The starting design is a 63-residue minibinder with three helices, modelled against uroporphyrinogen-III synthase from Haemophilus ducreyi.

Target: MNVLITYPASRAQKLVDMCQQHRIFAIYQPIFSVELGADLLDLPSAMSRLNAGDNVIILSKEAFDFAWQTLADTGFAYRADLNYFVADKYLAAYVTAKTTRPVHYPDTEQCNQLLQLGKLLQLTDKKVLILCAEEQRGLFQNQLAEAKQVQYLACYYHKHIEQLTAQLSLAKRAGIDTILIENEDVLLTLYEQIAAEDCQWLVKTRLVVISQHIANIAEKLGWQSDQVIIAGQTDNQTLLNTMLTFINKAN

Starting design: RRRRRRRRRRRIRRVRRRMRRVLLEGAASPEEARRVYKREFADDDPDIARAVFKEMMREILAA

This is the structural model for those sequences.
């Protein structure tokens, strides 16, 4: 098993180290860089315009980290009189540890956790501030139609890596046979970037994904169903255990 | 900075309209959509074109 790790830099190095400890060949491949969002300078003003009981949705660790740094740099803190929401328990634990604020999240591990989160919001006469990537602007517009106001605040954006096509060709030559896919955006980026001569190699790789939704997309793009392994969770230990289980089964 | 952001957002909307017309009305498969995209959008801002292409692919794959 020769593994391409496409997870974010904050997690990828630890996962490479864990693979090395178990004699799994793994290389880190960044898919895009994360850059400062256009709306960050507006964040203190956006927070100040919220009223007690208004809602803040934080869509990713990156959105939180950029927002946290911006508020710290301007002498502001997360307000105690607002309701904070995230999509999963791992981000909730991270945010709570940093802010000491309670954070709401849906109890389910299903896809579309943000739709379930929307059902927990009290939208009547309340505002919603969404800390997100630029690419996520407008993501929930229809789901939040009852809110007094919905504001998207782009904390970061993804800049594509110019050399990804060439780096995927190098991965093929290095004997990469397995790719860890965090989400559909990564999968679509690989598909968009792959050179024509490498496309057959790409769709013959083994994928480790976190949901049936991503597996279904991969199948529509040309992967066979027996090439796609669903890990179920994105934490490094679950990903490692999934790989080790496959290696033991193949032996 | 706000003026540059508004101009970038307008460019995104223009690319989205053109790419929707070319890919969703014309392409029969994900492979064909990718080939047409590479041919017809090579001269556009690559960050914008790639983001909009992935958006179009999500629509194609949802059908």
């Amino acid at each position: 098993m020769n593994v391409l790790i496409t997870y974010p830099a904050s997690r990828a190095q630890k996962l490479v180290d864990m693979c090395q400890q178990h004699r799994i060949f793994a290389i880190y491949q960044p898919i895009f860089s994360v850059e400062l969002g256009a709306d960050l300078l507006d964040l203190p003003s956006a927070m100040s315009r919220l009223n007690a009981g208004d809602n803040v949705i934080i869509l990713s660790k990156e959105a939180f980290d950029f927002a946290w740094q911006t508020l710290a740099d301007t002498g502001f803190a997360y307000r105690a009189d607002l309701n904070y929401f995230v999509a999963d328990k791992y981000l909730a634990a991270y945010v709570t540890a940093k802010t000491t604020r309670p954070v709401h999240y849906p109890d389910t591990e299903q896809c579309n956790q943000l739709l379930q989160l929307g059902k927990l919001l009290q939208l009547t006469d309340k505002k919603v501030l969404i800390l997100c990537a630029e690419e996520q602007r407008g993501l929930f517009q229809n789901q939040l139609a009852e809110a007094k106001q919905v504001q998207y605040l782009a904390c970061y954006y993804h800049k594509h890596i110019e050399q990804l096509t060439a780096q995927l060709s190098l991965a093929k030559r290095a004997g990469i046979d397995t790719i860890l896919i965090e989400n559909e955006d990564v999968l679509l980026t690989l598909y968009e970037q792959i050179a024509a001569e490498d496309c057959q190699w790409l769709v013959k790789t083994r994928l480790v994904v976190i949901s049936q939704h991503i597996a279904n997309i991969a199948e529509k793009l040309g992967w066979q169903s027996d090439q796609v392994i669903i890990a179920g969770q994105t934490d490094n230990q679950t990903l490692l255990n999934t790989m080790l289980t496959f290696i033991n089964k193949a032996n | 900075r706000r003026r540059r952001r508004r101009r970038r957002r307008r460019r995104i909307r223009r690319v989205r309209r053109r790419m929707r017309r070319v890919l969703l009305e014309g392409a029969a498969s994900p492979e064909e959509a990718r080939r047409v995209y590479k041919r017809e959008f090579a001269d556009d801002d690559p960050d914008i074109a790639r983001a909009v292409f992935k958006e179009m692919m999500r629509e194609i794959l949802a059908a």

The binder's second and third helices lie against the target helix running through Glu184, Asp185, Leu188, Tyr191 and Glu192, and reach nearby His160, Lys220 and Leu221. Its arginine-rich first helix meets target residues including Ala38, Asp39 and Glu134.

All structures and binding outcomes here come from computer prediction, not from measurement. Each variant is compared with the reference, the best design up to that point.

## Variant 1

Binder Arg5, in the first helix, packs against target Ala38 and hydrogen-bonds to its backbone, while loop residue Ala28 has no steady contact. What do R5S and A28L do?

Prediction: The pair is expected to boost binding, and this variant becomes the reference. Neither new residue touches the target steadily, although binder Met57 now packs against target Leu221. The cause may be indirect, and neither mutation can be credited alone.

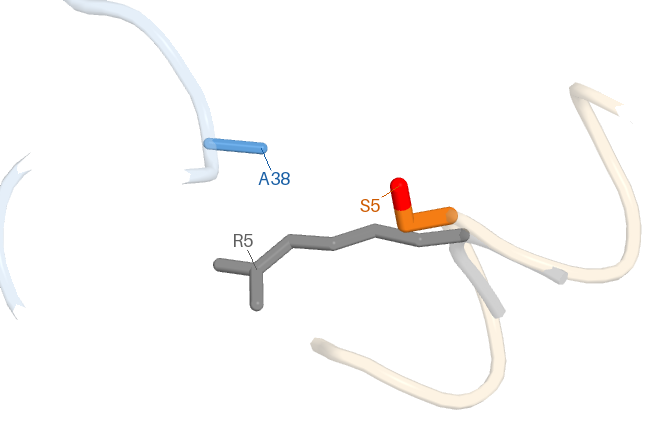
R5S beside target Ala38, with the old side chain gray, the new one orange and target residues blue. The close-ups each come from a single predicted structure, whose polar contacts are dashed; a bond that most other predictions lack is treated as absent in the text.

## Variant 2

Binder Arg35, in the second helix, has no steady contact. Arg50, in the third, hydrogen-bonds to target His160, forms a salt bridge with Glu192, and packs against both and Gln193. How do R35K and R50Y fare?

Prediction: Modelled binding drops sharply. Lys35 stays off the target, while Tyr50 rests on target His160, Thr189 and Glu192 without the polar bonds. The rigid ring may fit poorly, though this pair cannot establish that.

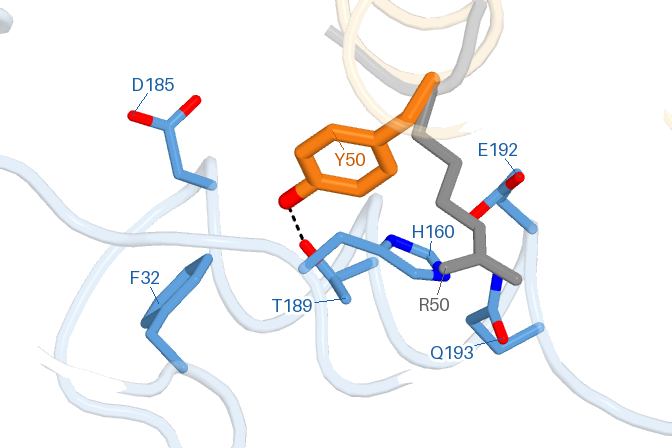
R50Y among target residues including His160, Thr189 and Glu192.

## Variant 3

In the reference, binder Arg9 lies against the like-charged target Arg137. Binder Arg34, in the second helix, packs against target Tyr191 and Ile194 and hydrogen-bonds to both backbones. What follows from R9K and R34N?

Prediction: Together they are predicted to diminish binding greatly. Lys9 only grazes target Arg137, and Asn34 keeps just the packing against Tyr191. Asparagine may be too short to reach those backbones, but either mutation could contribute.

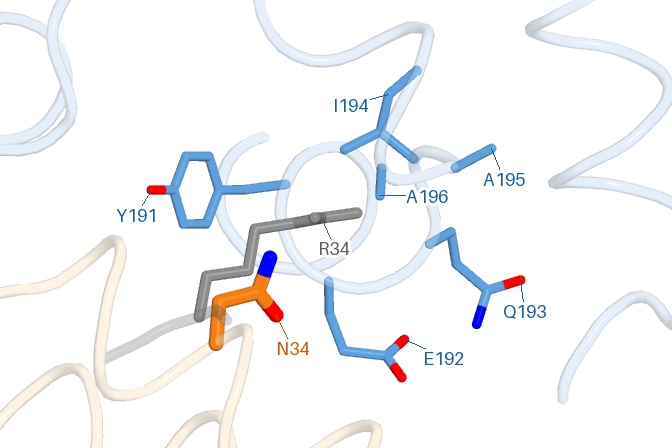
R34N near target Tyr191 and Ile194.

## Variant 4

Binder Arg34 holds target Tyr191 and Ile194, while Phe53, in the third helix, packs against target Glu192. What happens with R34E and F53Y?

Prediction: Computed binding falls steeply, and the binder cannot be placed reliably. Glutamate cannot donate arginine's hydrogen bonds to backbone oxygens, and tyrosine adds a hydroxyl that needs room. Either could be responsible.

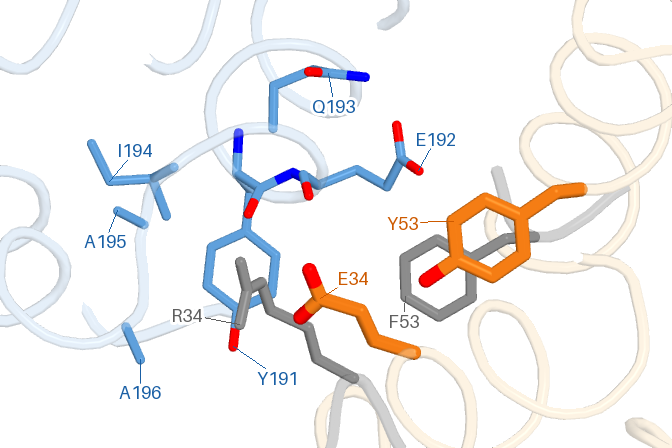
R34E and F53Y with target Tyr191, Glu192 and Ile194.

## Variant 5

Binder Arg2 has no steady contact in the reference. Lys38, in the second helix, forms a salt bridge with target Glu192 and hydrogen-bonds to its backbone. Do R2K and K38H matter?

Prediction: Expected binding is about the same, so the reference stays. Lys2 remains clear of the target, and His38 keeps the backbone bond without the salt bridge, suggesting that this charge pair is dispensable.

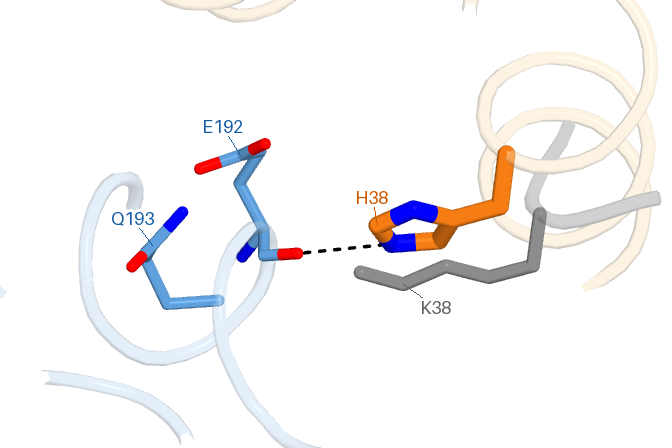
K38H next to target Glu192 and Gln193.

## Variant 6

Binder Met57, in the third helix, packs against target Tyr191 and Leu221. How does M57Y change things?

Prediction: This single mutation is predicted to diminish binding severely, leaving no dependable pose. Flexible methionine can mould itself to a hydrophobic patch where a broad, stiff ring probably cannot fit.

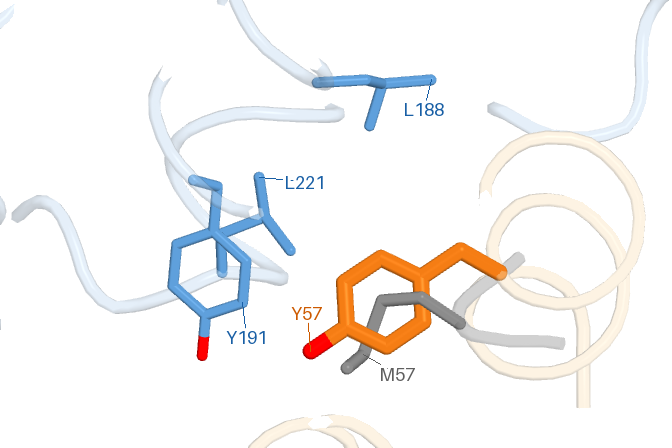
M57Y with target Leu188, Tyr191 and Leu221.

## Variant 7

At the start of the binder's second helix, Pro30 packs against target Leu221 and Glu31 brushes target Tyr191. What is the effect of P30G and E31D?

Prediction: A large loss of binding is expected. Both new residues only skim target Tyr191, and binder Met57 loses its contact with Leu221. Glycine removes a nonpolar ring and may loosen the helix, although the aspartate's share is unknown.

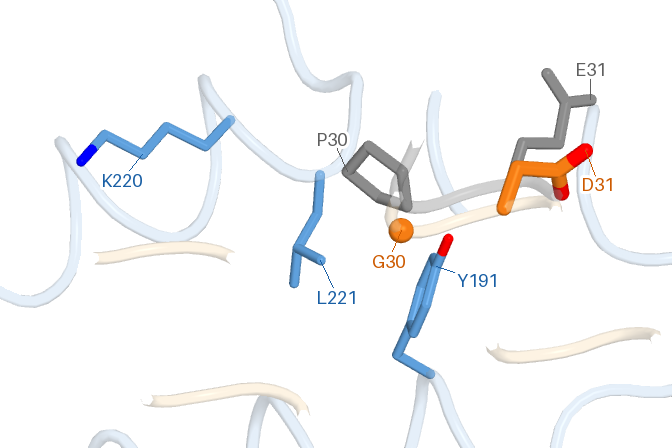
P30G and E31D near target Tyr191, Lys220 and Leu221.

## Variant 8

Binder Phe53 packs against target Glu192. What does F53L do on its own?

Prediction: Binding is computed to diminish markedly, and the pose becomes uncertain. Leucine is still hydrophobic, so the ring's size and flat shape probably matter, either against the target or in supporting the binder's own helices.

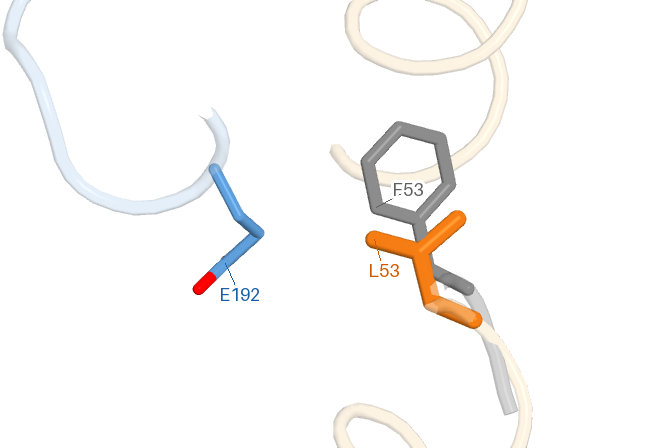
F53L beside target Glu192.

## Variant 9

Binder Arg9 sits against target Arg137, and binder Lys38 bonds to both the side chain and backbone of target Glu192. How do R9N and K38A compare?

Prediction: They are predicted to diminish binding. Asn9 gains a hydrogen bond to target Arg137, but Ala38 has no steady contact, and binder Arg34 loses its bond to the Tyr191 backbone. Those lost backbone bonds may outweigh the gains, which include new contacts with target His160.

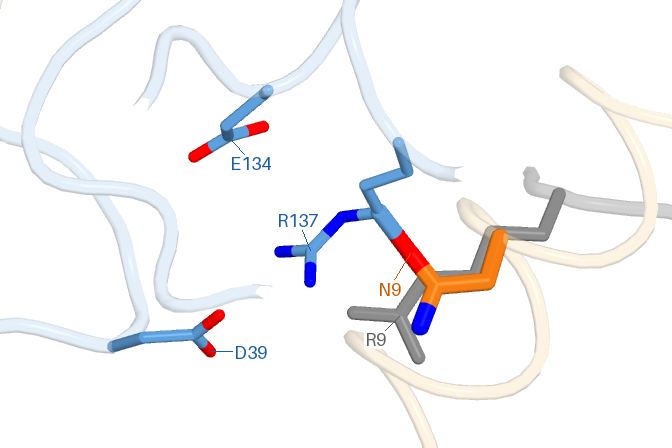
R9N with target Asp39, Glu134 and Arg137.

## Variant 10

Binder Arg50 spans target His160, Glu192 and Gln193. What happens when R50Y is the only mutation?

Prediction: Modelled binding is again much weaker, so this mutation is enough for a large loss without R35K. Tyr50 packs against target His160 and Glu192 but bonds to neither, and binder Lys38 loses its salt bridge. A bulky ring seems ill suited to this polar spot.

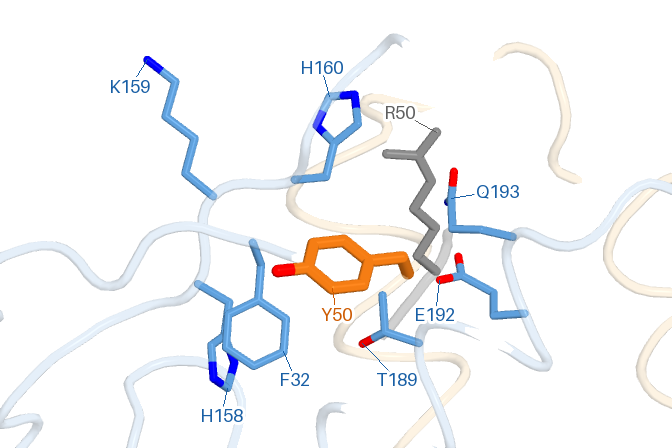
R50Y surrounded by target residues including His160, Glu192 and Gln193.

## Variant 11

The same binder Arg50 hydrogen-bonds to target His160 and pairs with Glu192. What about R50S?

Prediction: Serine is predicted to boost binding, and this variant becomes the reference. Ser50 hydrogen-bonds to target Glu192, while binder Pro46 now packs against His160 and binder Asp47 bonds to the His160 backbone. The small side chain probably lets the third helix settle closer. Binder Met57 loses target Leu221, and the Lys38 salt bridge disappears here too, so losing that bridge is unlikely to explain the tyrosine result.

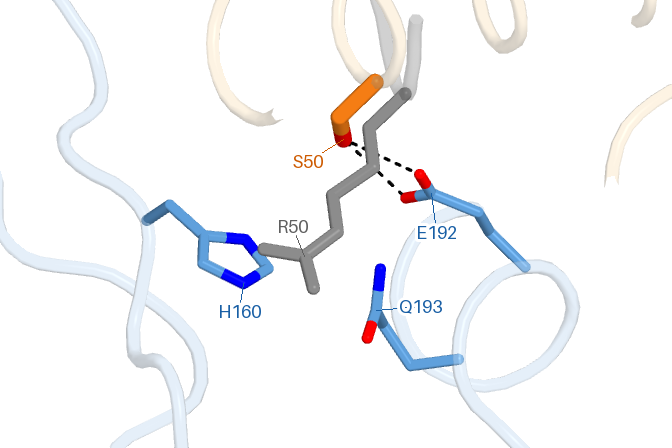
R50S with target His160, Glu192 and Gln193.

## Variant 12

Neither binder Met19, in the first helix, nor Gly26, in the following loop, contacts the target steadily. What comes of M19K and G26R?

Prediction: Expected binding collapses, with no trustworthy placement of the binder. Interface contacts do not explain this. Lysine might disturb the binder's core, or the turn might need glycine's flexibility.

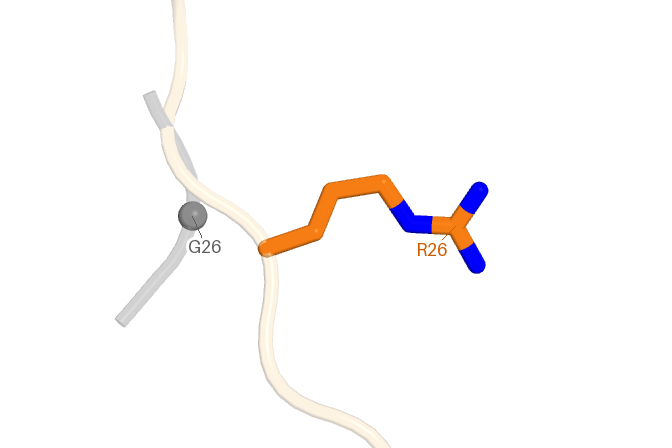
G26R, with the variant overlaid on the earlier design's pose and no target residue near enough to draw.

## Variant 13

Binder Arg1 has no steady contact. Leu61, near the end of the third helix, packs against target Lys220 and Leu221, and its backbone hydrogen-bonds to Lys220. How do R1M and L61I fare?

Prediction: Computed binding is essentially unchanged, and the reference is kept. Met1 stays free, while Ile61 retains the packing and adds target Ile217, without the backbone bond. An aliphatic side chain of equal size seems to serve as well.

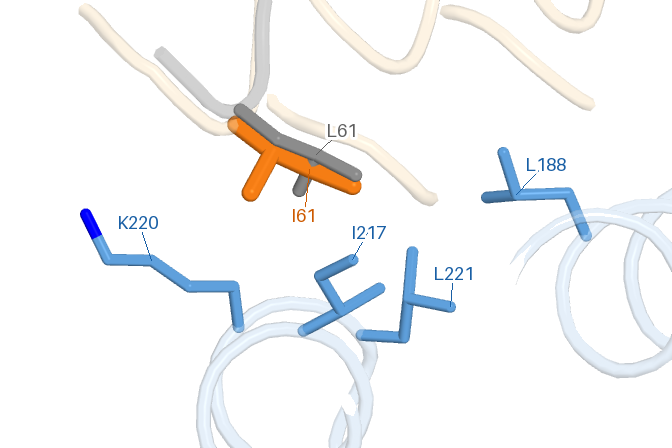
L61I among target Leu188, Ile217, Lys220 and Leu221.

## Variant 14

Binder Leu61 rests on target Lys220 and Leu221. What does L61F do?

Prediction: Phenylalanine is expected to diminish binding, even though it also reaches target Cys111, Leu188 and Ile217. The backbone bond is gone, but isoleucine lost it without a penalty, so crowding by the ring is the likelier cause.

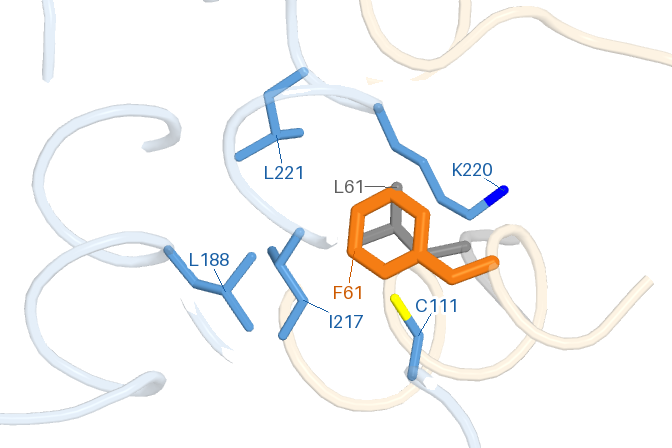
L61F with target Cys111, Leu188, Ile217, Lys220 and Leu221.

## Variant 15

In the binder's third helix, Asp47 hydrogen-bonds to the backbone of target His160, and Ala51 packs against target Glu135. What do D47N and A51I bring?

Prediction: Modelled binding holds roughly level, so neither mutation is kept. Asn47 preserves the bond and packs against target His160, while Ile51 still touches Glu135. The bond apparently needs no negative charge, and position 51 seems to have room to spare.

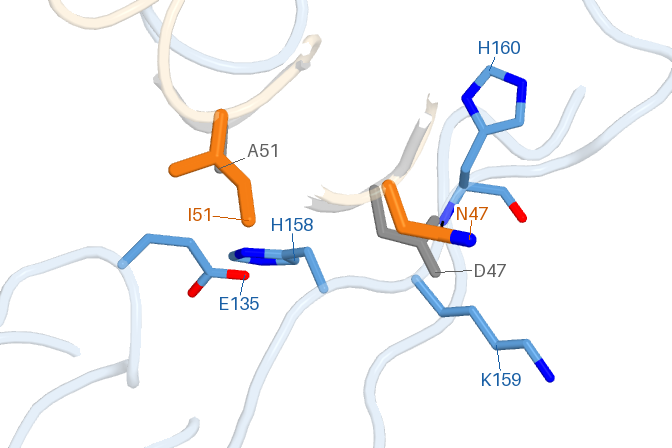
D47N and A51I near target Glu135 and His160.

## What this target favors

The best design is variant 11, which carries R5S, A28L and R50S. It has a confidently modelled interface and is predicted to bind better than the starting design.

Final design: RRRRSRRRRRRIRRVRRRMRRVLLEGALSPEEARRVYKREFADDDPDIASAVFKEMMREILAA

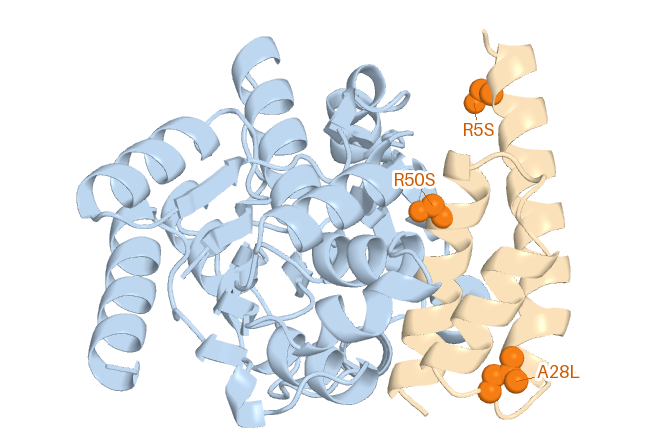
The final complex, with the target pale blue, the binder pale orange and side chains that differ from the start as orange spheres.

The predictions favor a small polar residue at binder position 50, bonding to target Glu192 and leaving room for binder Pro46 and Asp47 to meet His160. They also favor phenylalanine at 53 against target Glu192, methionine at 57 against Tyr191, and leucine or isoleucine at 61 against Lys220 and Leu221.

Evidence from paired mutations supports, less firmly, keeping binder Pro30, Arg34 and a hydrogen-bond donor at 38, along with Met19 and Gly26 away from the interface. Binder Lys54 and Arg58 complement target Asp185 and Glu184, but were never varied.

The changes to avoid, by these predictions, are tyrosine at 50 or 57, leucine at 53 and phenylalanine at 61. Side chains that fit the available space appear to matter more than extra contacts or salt bridges to target Glu192.